The target is a DUF6527 family protein from Microbacteriaceae.

Target sequence: MTASHLRPQFVELIPAQLAEGVLYISTQYKTAVHLCPCGCGNRSVTPISPAQWALKWDGAEVSLWPSVGNWGFPCKSHYVIRDGRVHWASRWTEAQIERGAQRDRADRQSYYRAVRRPAEPDASGWRRHLPGFLRTAARAIRSHPDDS

Starting binder sequence: MLEKAKEEVLKALEKLMEEAEGKTPEEIVKLLEKFHPKFRKKENGIEYLSSAYFRPVGDDIGIALEVKFIDEEGKTITLLLDFNKKKIYAKEN

In silico complex, binder last:
Amino acid sequence: MTASHLRPQFVELIPAQLAEGVLYISTQYKTAVHLCPCGCGNRSVTPISPAQWALKWDGAEVSLWPSVGNWGFPCKSHYVIRDGRVHWASRWTEAQIERGAQRDRADRQSYYRAVRRPAEPDASGWRRHLPGFLRTAARAIRSHPDDS
Amino acid sequence: MLEKAKEEVLKALEKLMEEAEGKTPEEIVKLLEKFHPKFRKKENGIEYLSSAYFRPVGDDIGIALEVKFIDEEGKTITLLLDFNKKKIYAKEN
């Protein structure tokens, strides 16, 4: 059964038996695991590390960067998980791949900068919260660009 | 009032930051699960979007929460709660 969506589930321990359509996430073991969405039943492991994968969670859906390539599986599945959805890389034409790659490259660069190191507020247009968080946020809310 | 609603959101984020003080990454995830619906849905006419980023910090995993909301003038305000540095940052546009 082919999956088009992966539901996130945070766990202390990755279960011995994985459910189809679930992306299991363990912060203790710094990894995420899912069954290949092609339906082959193989486990895809995506460690969260500087050299491997970064994870974003919007409270409902998870995105992983970079793409997942299961080259050791017979299915050789290759896809991007974005906002919980599986986007198969092998289904694009060369022109679509080029346009998508440019967009994904820009998104990945912005995302990697955000997740590898918290933004430096004075260096990246962020403003440091002053003592009394409400003062800074109230100023940012009431003020237009010149006063923030 | 709009400014009151924005202040309520910011107070909730500040409380979240205080509750996260000294907690492990696992505990912060559980805390965020409890606040998940509060940061995804429209409240008092203000739409909220939140994203938690998981990144390596030394030998541990670090968490930063990005919260965006659009005020009634259509302006995007972004807050970044860095649980590792214990800091909140704000950004317009």

Every structure and every verdict on binding here comes from computational prediction, not measurement.

## Design 1

Problem: What does Glu7Asp, in the starting binder's first helix, do to the interface?

Solution: Predicted binding is about the same. Neither acidic side chain keeps hold of the target. The pose shifts, with binder Ala90 meeting target Phe133 as binder Leu10 leaves it. The starting binder remains the running best.

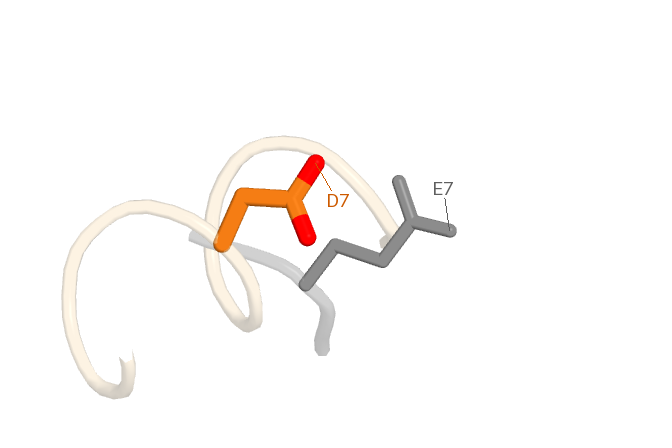
Glu7Asp, with the old side chain gray and the new one orange; target residues, otherwise blue, are too distant to appear. Each close-up shows one of several predicted models, with close polar atoms joined by dashes; the text follows the consensus of the predictions, so the two can differ.

## Design 2

Problem: How does the binder fare with Glu14Asp in helix 1, Leu32Ala in helix 2 and Arg40Phe in a loop?

Solution: The modelled interface deteriorates sharply, and no reliable pose emerges. Previously, Glu14 touched target Phe133, Leu32 lay against target Trp57, and Arg40 hydrogen-bonded to the backbone of target Asp58. All three contacts are put at risk together, so the blame cannot be divided.

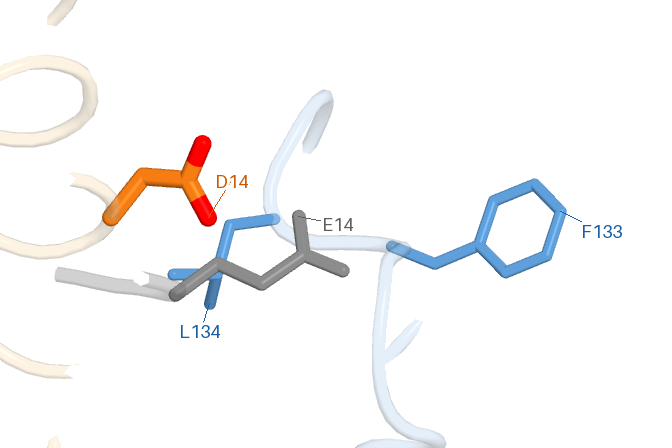
Glu14Asp beside target Phe133 and Leu134.

## Design 3

Problem: What follows from Pro25Ser in helix 2, Ser50His in strand 2 and Ile61Pro in strand 3?

Solution: Predicted binding is far weaker, and the binder cannot be placed with confidence. Pro25 and Ser50 only grazed the target, whereas Ile61 nestled against target Thr27 and Ile48. Proline lacks the backbone NH used in strand pairing, making Ile61Pro a plausible but unproven cause.

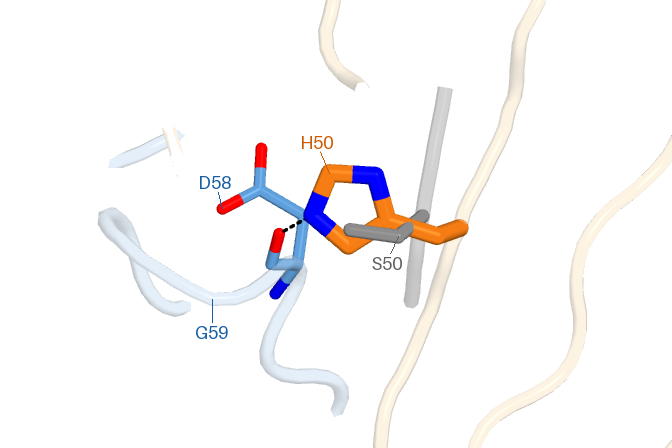
Ser50His near target Asp58 and Gly59.

## Design 4

Problem: Does Lys75Val, in strand 4, make a difference?

Solution: It is computed to be roughly neutral. Neither lysine nor valine engages the target consistently. Some contacts lapse elsewhere, including the hydrogen bond from binder His36 to the backbone of target Gly59, at little apparent cost.

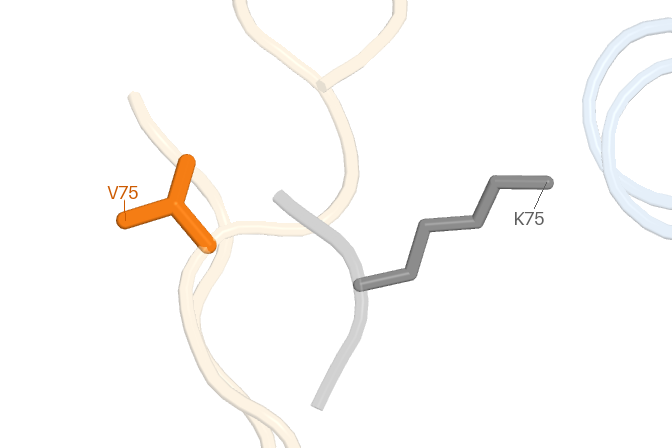
Lys75Val, with the old binder overlaid on the new pose and no target residue in range.

## Design 5

Problem: What happens when Arg40Trp places a large aromatic ring in a binder loop?

Solution: Predicted binding holds about level. Arginine bonded to the backbone of target Asp58 and touched Gly59 and Ala60; tryptophan keeps none of this. In the shifted pose, binder Lys38 reaches target Ala60, perhaps compensating. The running best keeps Arg40.

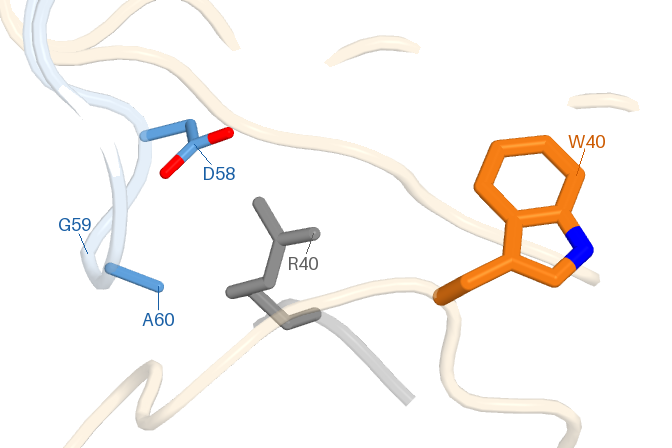
Arg40Trp with target Asp58, Gly59 and Ala60.

## Design 6

Problem: What is the joint effect of Leu10Val in helix 1, Pro56Tyr in strand 2 and Asp60Glu in strand 3?

Solution: The combination is computed to be highly unfavorable, leaving no trustworthy pose. Leu10 had contacted target Phe133, Pro56 sat against target Ser49 and Pro50, and Asp60 brushed target Lys30. Tyrosine may be too bulky for proline's place, though this design does not isolate it.

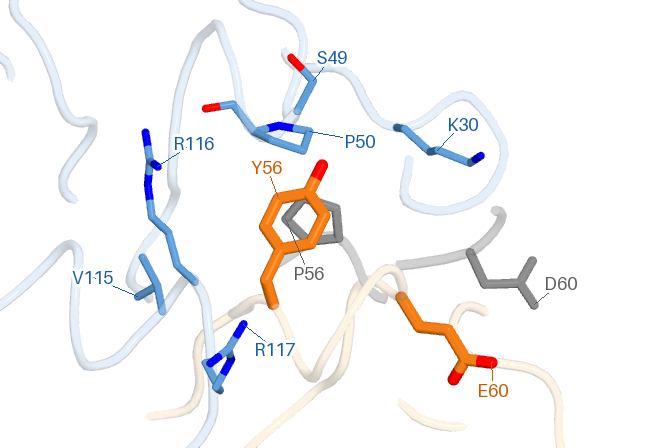
Pro56Tyr and Asp60Glu, overlaid on the earlier pose, near target Lys30, Ser49, Pro50 and Val115 to Arg117.

## Design 7

Problem: How does strand 2 respond to Ala52Tyr?

Solution: Predicted binding becomes much weaker, and the pose is uncertain. Ala52 formed a backbone hydrogen bond with target Trp57, helping pair a binder strand with a target strand. Tyrosine has the same backbone groups, so its bulk probably obstructs that pairing or disturbs the binder's fold.

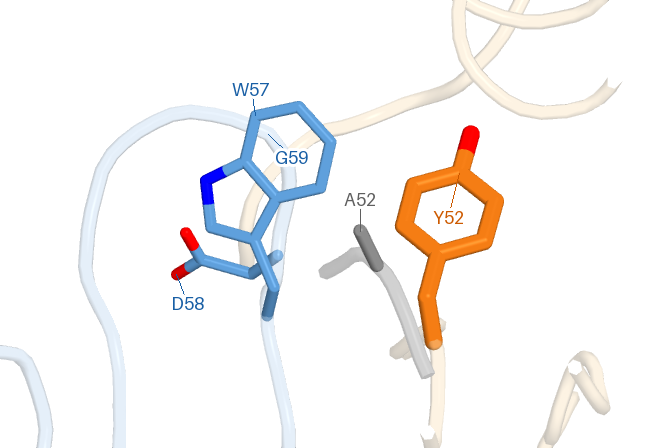
Ala52Tyr alongside target Trp57, Asp58 and Gly59.

## Design 8

Problem: What comes of removing a side chain from strand 2 with Pro56Gly?

Solution: The modelled interface improves greatly, and this becomes the running best. Proline pressed against target Ser49 and Pro50, while glycine only skims them and Ile48. Binder Pro25 also settles onto target Thr27. Removing the ring frees the backbone and restores its NH, which may let the strand fit more comfortably.

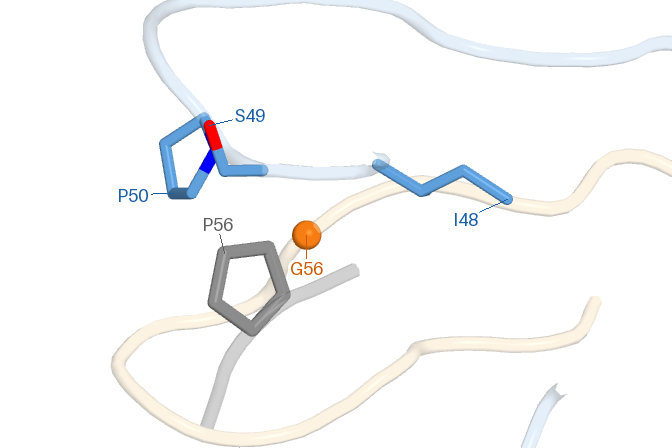
Pro56Gly beside target Ile48, Ser49 and Pro50.

## Design 9

Problem: What does Gly56Tyr do at that same position?

Solution: It is predicted to diminish binding severely, with no dependable pose. Glycine lay just within reach of target Ile48, Ser49 and Pro50, suggesting little room for an aromatic ring beside this loop. Such crowding could also explain design 6.

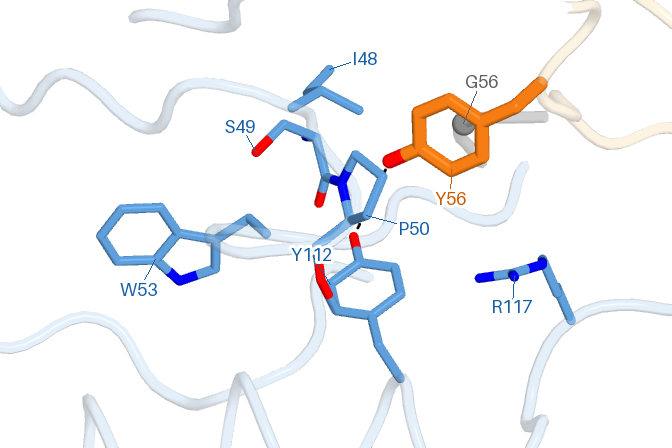
Gly56Tyr among target Ile48, Ser49, Pro50, Trp53, Tyr112 and Arg117.

## Design 10

Problem: How does Ile63Lys, in strand 3, affect the running best?

Solution: The modelled interface deteriorates badly, and no convincing pose remains. Ile63 had no lasting target contact, so the contacts offer no explanation. It may support the binder's hydrophobic core, where a charge would be costly.

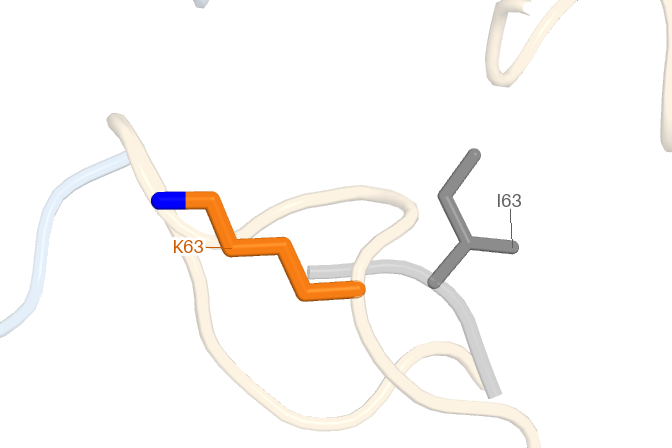
Ile63Lys overlaid on the earlier pose, with no target residue nearby.

## Design 11

Problem: What about Ile63Arg in strand 3, together with Ile77Val in strand 4 and Lys85Met in a loop?

Solution: Predicted binding is far weaker, and the binder's placement is unresolved. None of the original residues held steadily to the target. Another positive charge at position 63 fits the idea of a disturbed fold, although the other mutations may contribute.

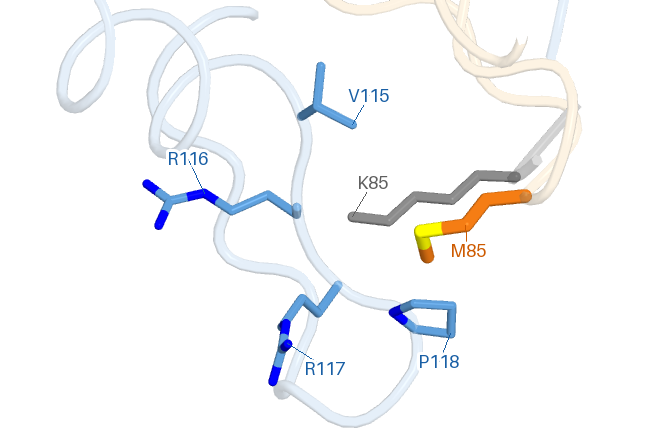
Lys85Met overlaid on the earlier pose, near target Val115, Arg116, Arg117 and Pro118.

## Design 12

Problem: What results when Arg55Met removes a charge from strand 2?

Solution: Predicted binding is stronger, and Met55 joins Gly56 in the running best. Arginine leaned on target Tyr111 and Val115; methionine lightly touches target Ile48, Ala54 and Leu130, nonpolar neighbors that plausibly suit it. The pose also shifts: binder Leu80 gains target Phe133, and binder Lys91 trades target Trp126 for Thr136. The benefit may therefore be partly indirect.

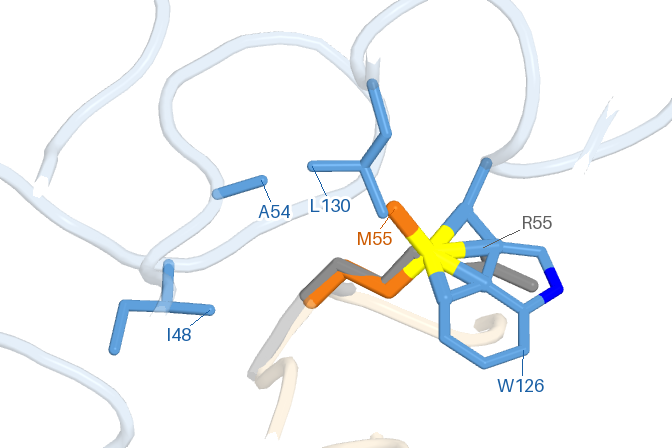
Arg55Met, with the old binder overlaid on the new pose, near target Ile48, Ala54, Trp126 and Leu130.

## Design 13

Problem: What does shortening a helix 2 side chain through Leu32Val do?

Solution: The mutation is computed to be unfavorable. Valine actually rests against target Trp57, which leucine only grazes in the running best, but binder Pro25, Leu80 and Lys91 lose their contacts with target Thr27, Phe133 and Thr136. Valine's branching suits helices poorly and may unsettle the wider fit.

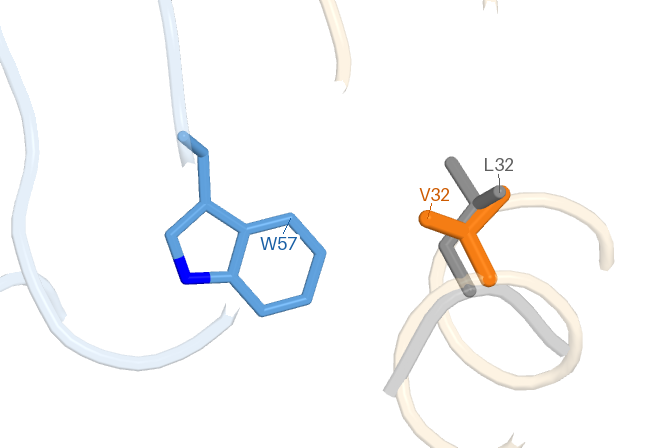
Leu32Val beside target Trp57, with the old binder overlaid on the new pose.

## Design 14

Problem: How do Ser51Asn and Gly56Glu in strand 2 combine with Ala90Val in strand 5?

Solution: Together they are predicted to diminish binding greatly. The local contacts do not show why: Asn51 still touches target Lys56, Glu56 forms a salt bridge with target Lys30, and Val90 gains a backbone bond to target Arg139. However, the pose moves and binder Leu80 loses target Phe133. Glu56 also presses on target Ser49 and Pro50, possibly crowding that loop as proline may have done.

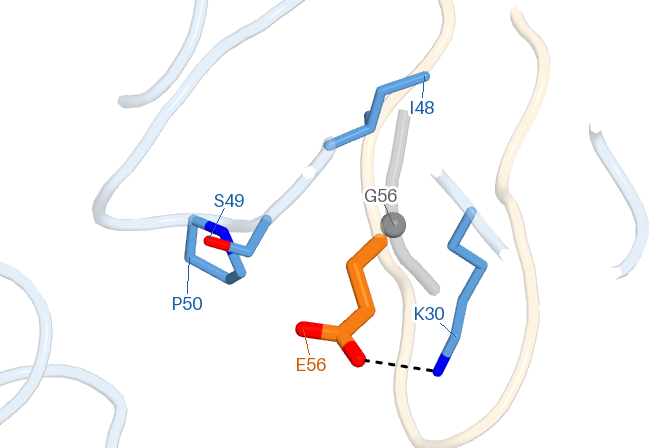
Gly56Glu with target Lys30, Ile48, Ser49 and Pro50.

## Design 15

Problem: What changes when Glu26Gln neutralizes a side chain in helix 2?

Solution: Predicted binding scarcely changes. Glutamate sat near the similarly charged target Glu12; glutamine lies against that residue and makes a backbone hydrogen bond to target Thr27. Removing the apparent repulsion is not enough by itself, and the mutation is not carried forward from this design.

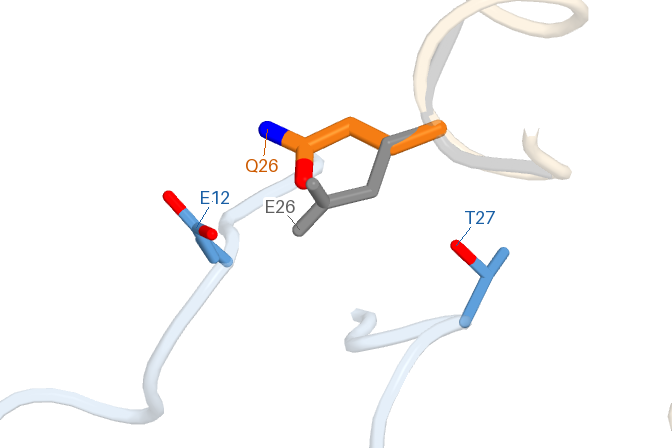
Glu26Gln near target Glu12 and Thr27, with the old binder overlaid on the new pose.

## Design 16

Problem: What is the effect of Ile61Lys in strand 3?

Solution: The modelled interface deteriorates markedly. Isoleucine fitted against target Thr27 and Ile48, whereas lysine finds no stable partner. The pose shifts, and binder Leu80 and Lys91 lose target Phe133 and Thr136. This patch appears to need a nonpolar side chain.

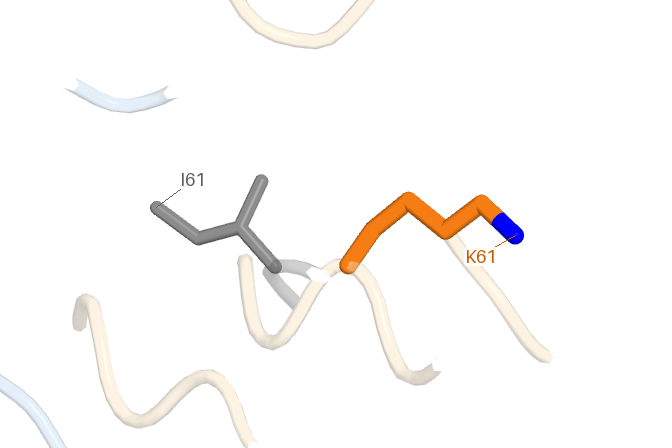
Ile61Lys, with the old binder overlaid on the new pose and no target residue close enough to show.

## Design 17

Problem: What do Glu26Gln and His36Phe in helix 2 yield alongside Ala90Glu in strand 5?

Solution: They are predicted to boost binding, and all three enter the running best. Gln26 removes the like charge near target Glu12, and Phe36 covers target Trp57, Asp58 and Gly59 as histidine did. Where Ala90 brushed target Phe133, Glu90 pairs its backbone with target Arg139 and touches Ile141. Binder Glu92 adds a backbone bond to target Ala137, and binder Met17 meets target His144.

Extended strand pairing may help, but Val90 made the same bond in design 14, and no single mutation can take the credit.

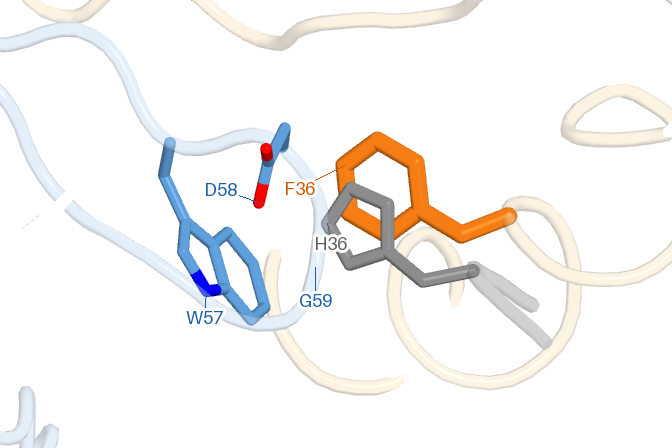
His36Phe against target Trp57, Asp58 and Gly59.

## Design 18

Problem: Does removing a hydroxyl from strand 5 with Tyr89Phe matter?

Solution: Predicted binding is essentially unchanged, so Tyr89 stays. Tyrosine lay along target Ala138, Arg139 and Ala140; in a shifted pose, phenylalanine merely grazes target Trp126. Binder Leu10 and Glu14 also lose target Arg142. That this costs so little suggests the target's tail has more than one comparable arrangement.

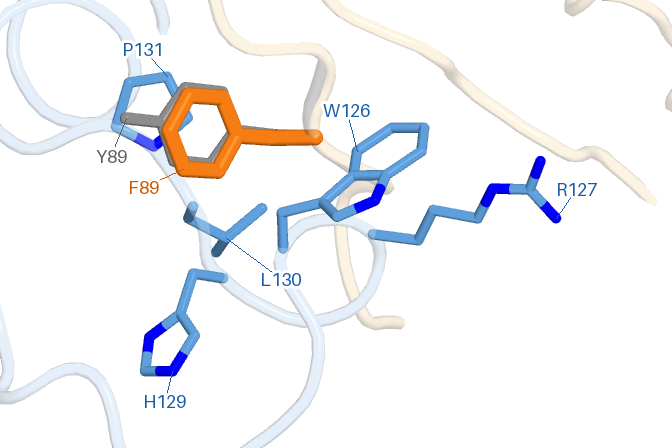
Tyr89Phe, with the old binder overlaid on the new pose, near target Trp126, Arg127 and His129 to Pro131.

## What the predictions favor

The overall best is design 17, carrying Glu26Gln, His36Phe, Arg55Met, Pro56Gly and Ala90Glu. Its interface is modelled with confidence, and its predicted binding is far stronger than the starting binder's.

Final binder sequence: MLEKAKEEVLKALEKLMEEAEGKTPQEIVKLLEKFFPKFRKKENGIEYLSSAYFMGVGDDIGIALEVKFIDEEGKTITLLLDFNKKKIYEKEN

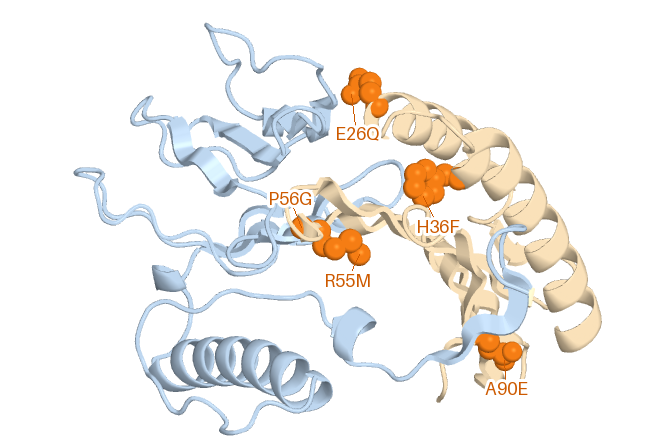
The final complex, with the target pale blue, the binder pale orange and the side chains that differ from the start as orange spheres.

The predictions favor a binder that pairs strands with this target. Binder Ala52 and Phe54 bond to the backbones of target Trp57 and Leu55, while nonpolar binder Val29, Leu32, Phe36 and Phe54 gather around target Trp57. Binder residues 86 to 92 run along target residues 136 to 144, though this second pairing varies between models and is less certain.

Among binder side chains, the models prefer a small residue at 52, glycine at 56, leucine over valine at 32, methionine over arginine at 55, and hydrophobic isoleucine at 61, facing target Thr27 and Ile48. Gln26, Phe36 and Glu90 are favored only as a set. The predictions argue against bulky rings at 52 or 56, and against positive charge at 61 or 63, even though 63 makes no sustained contact with the target.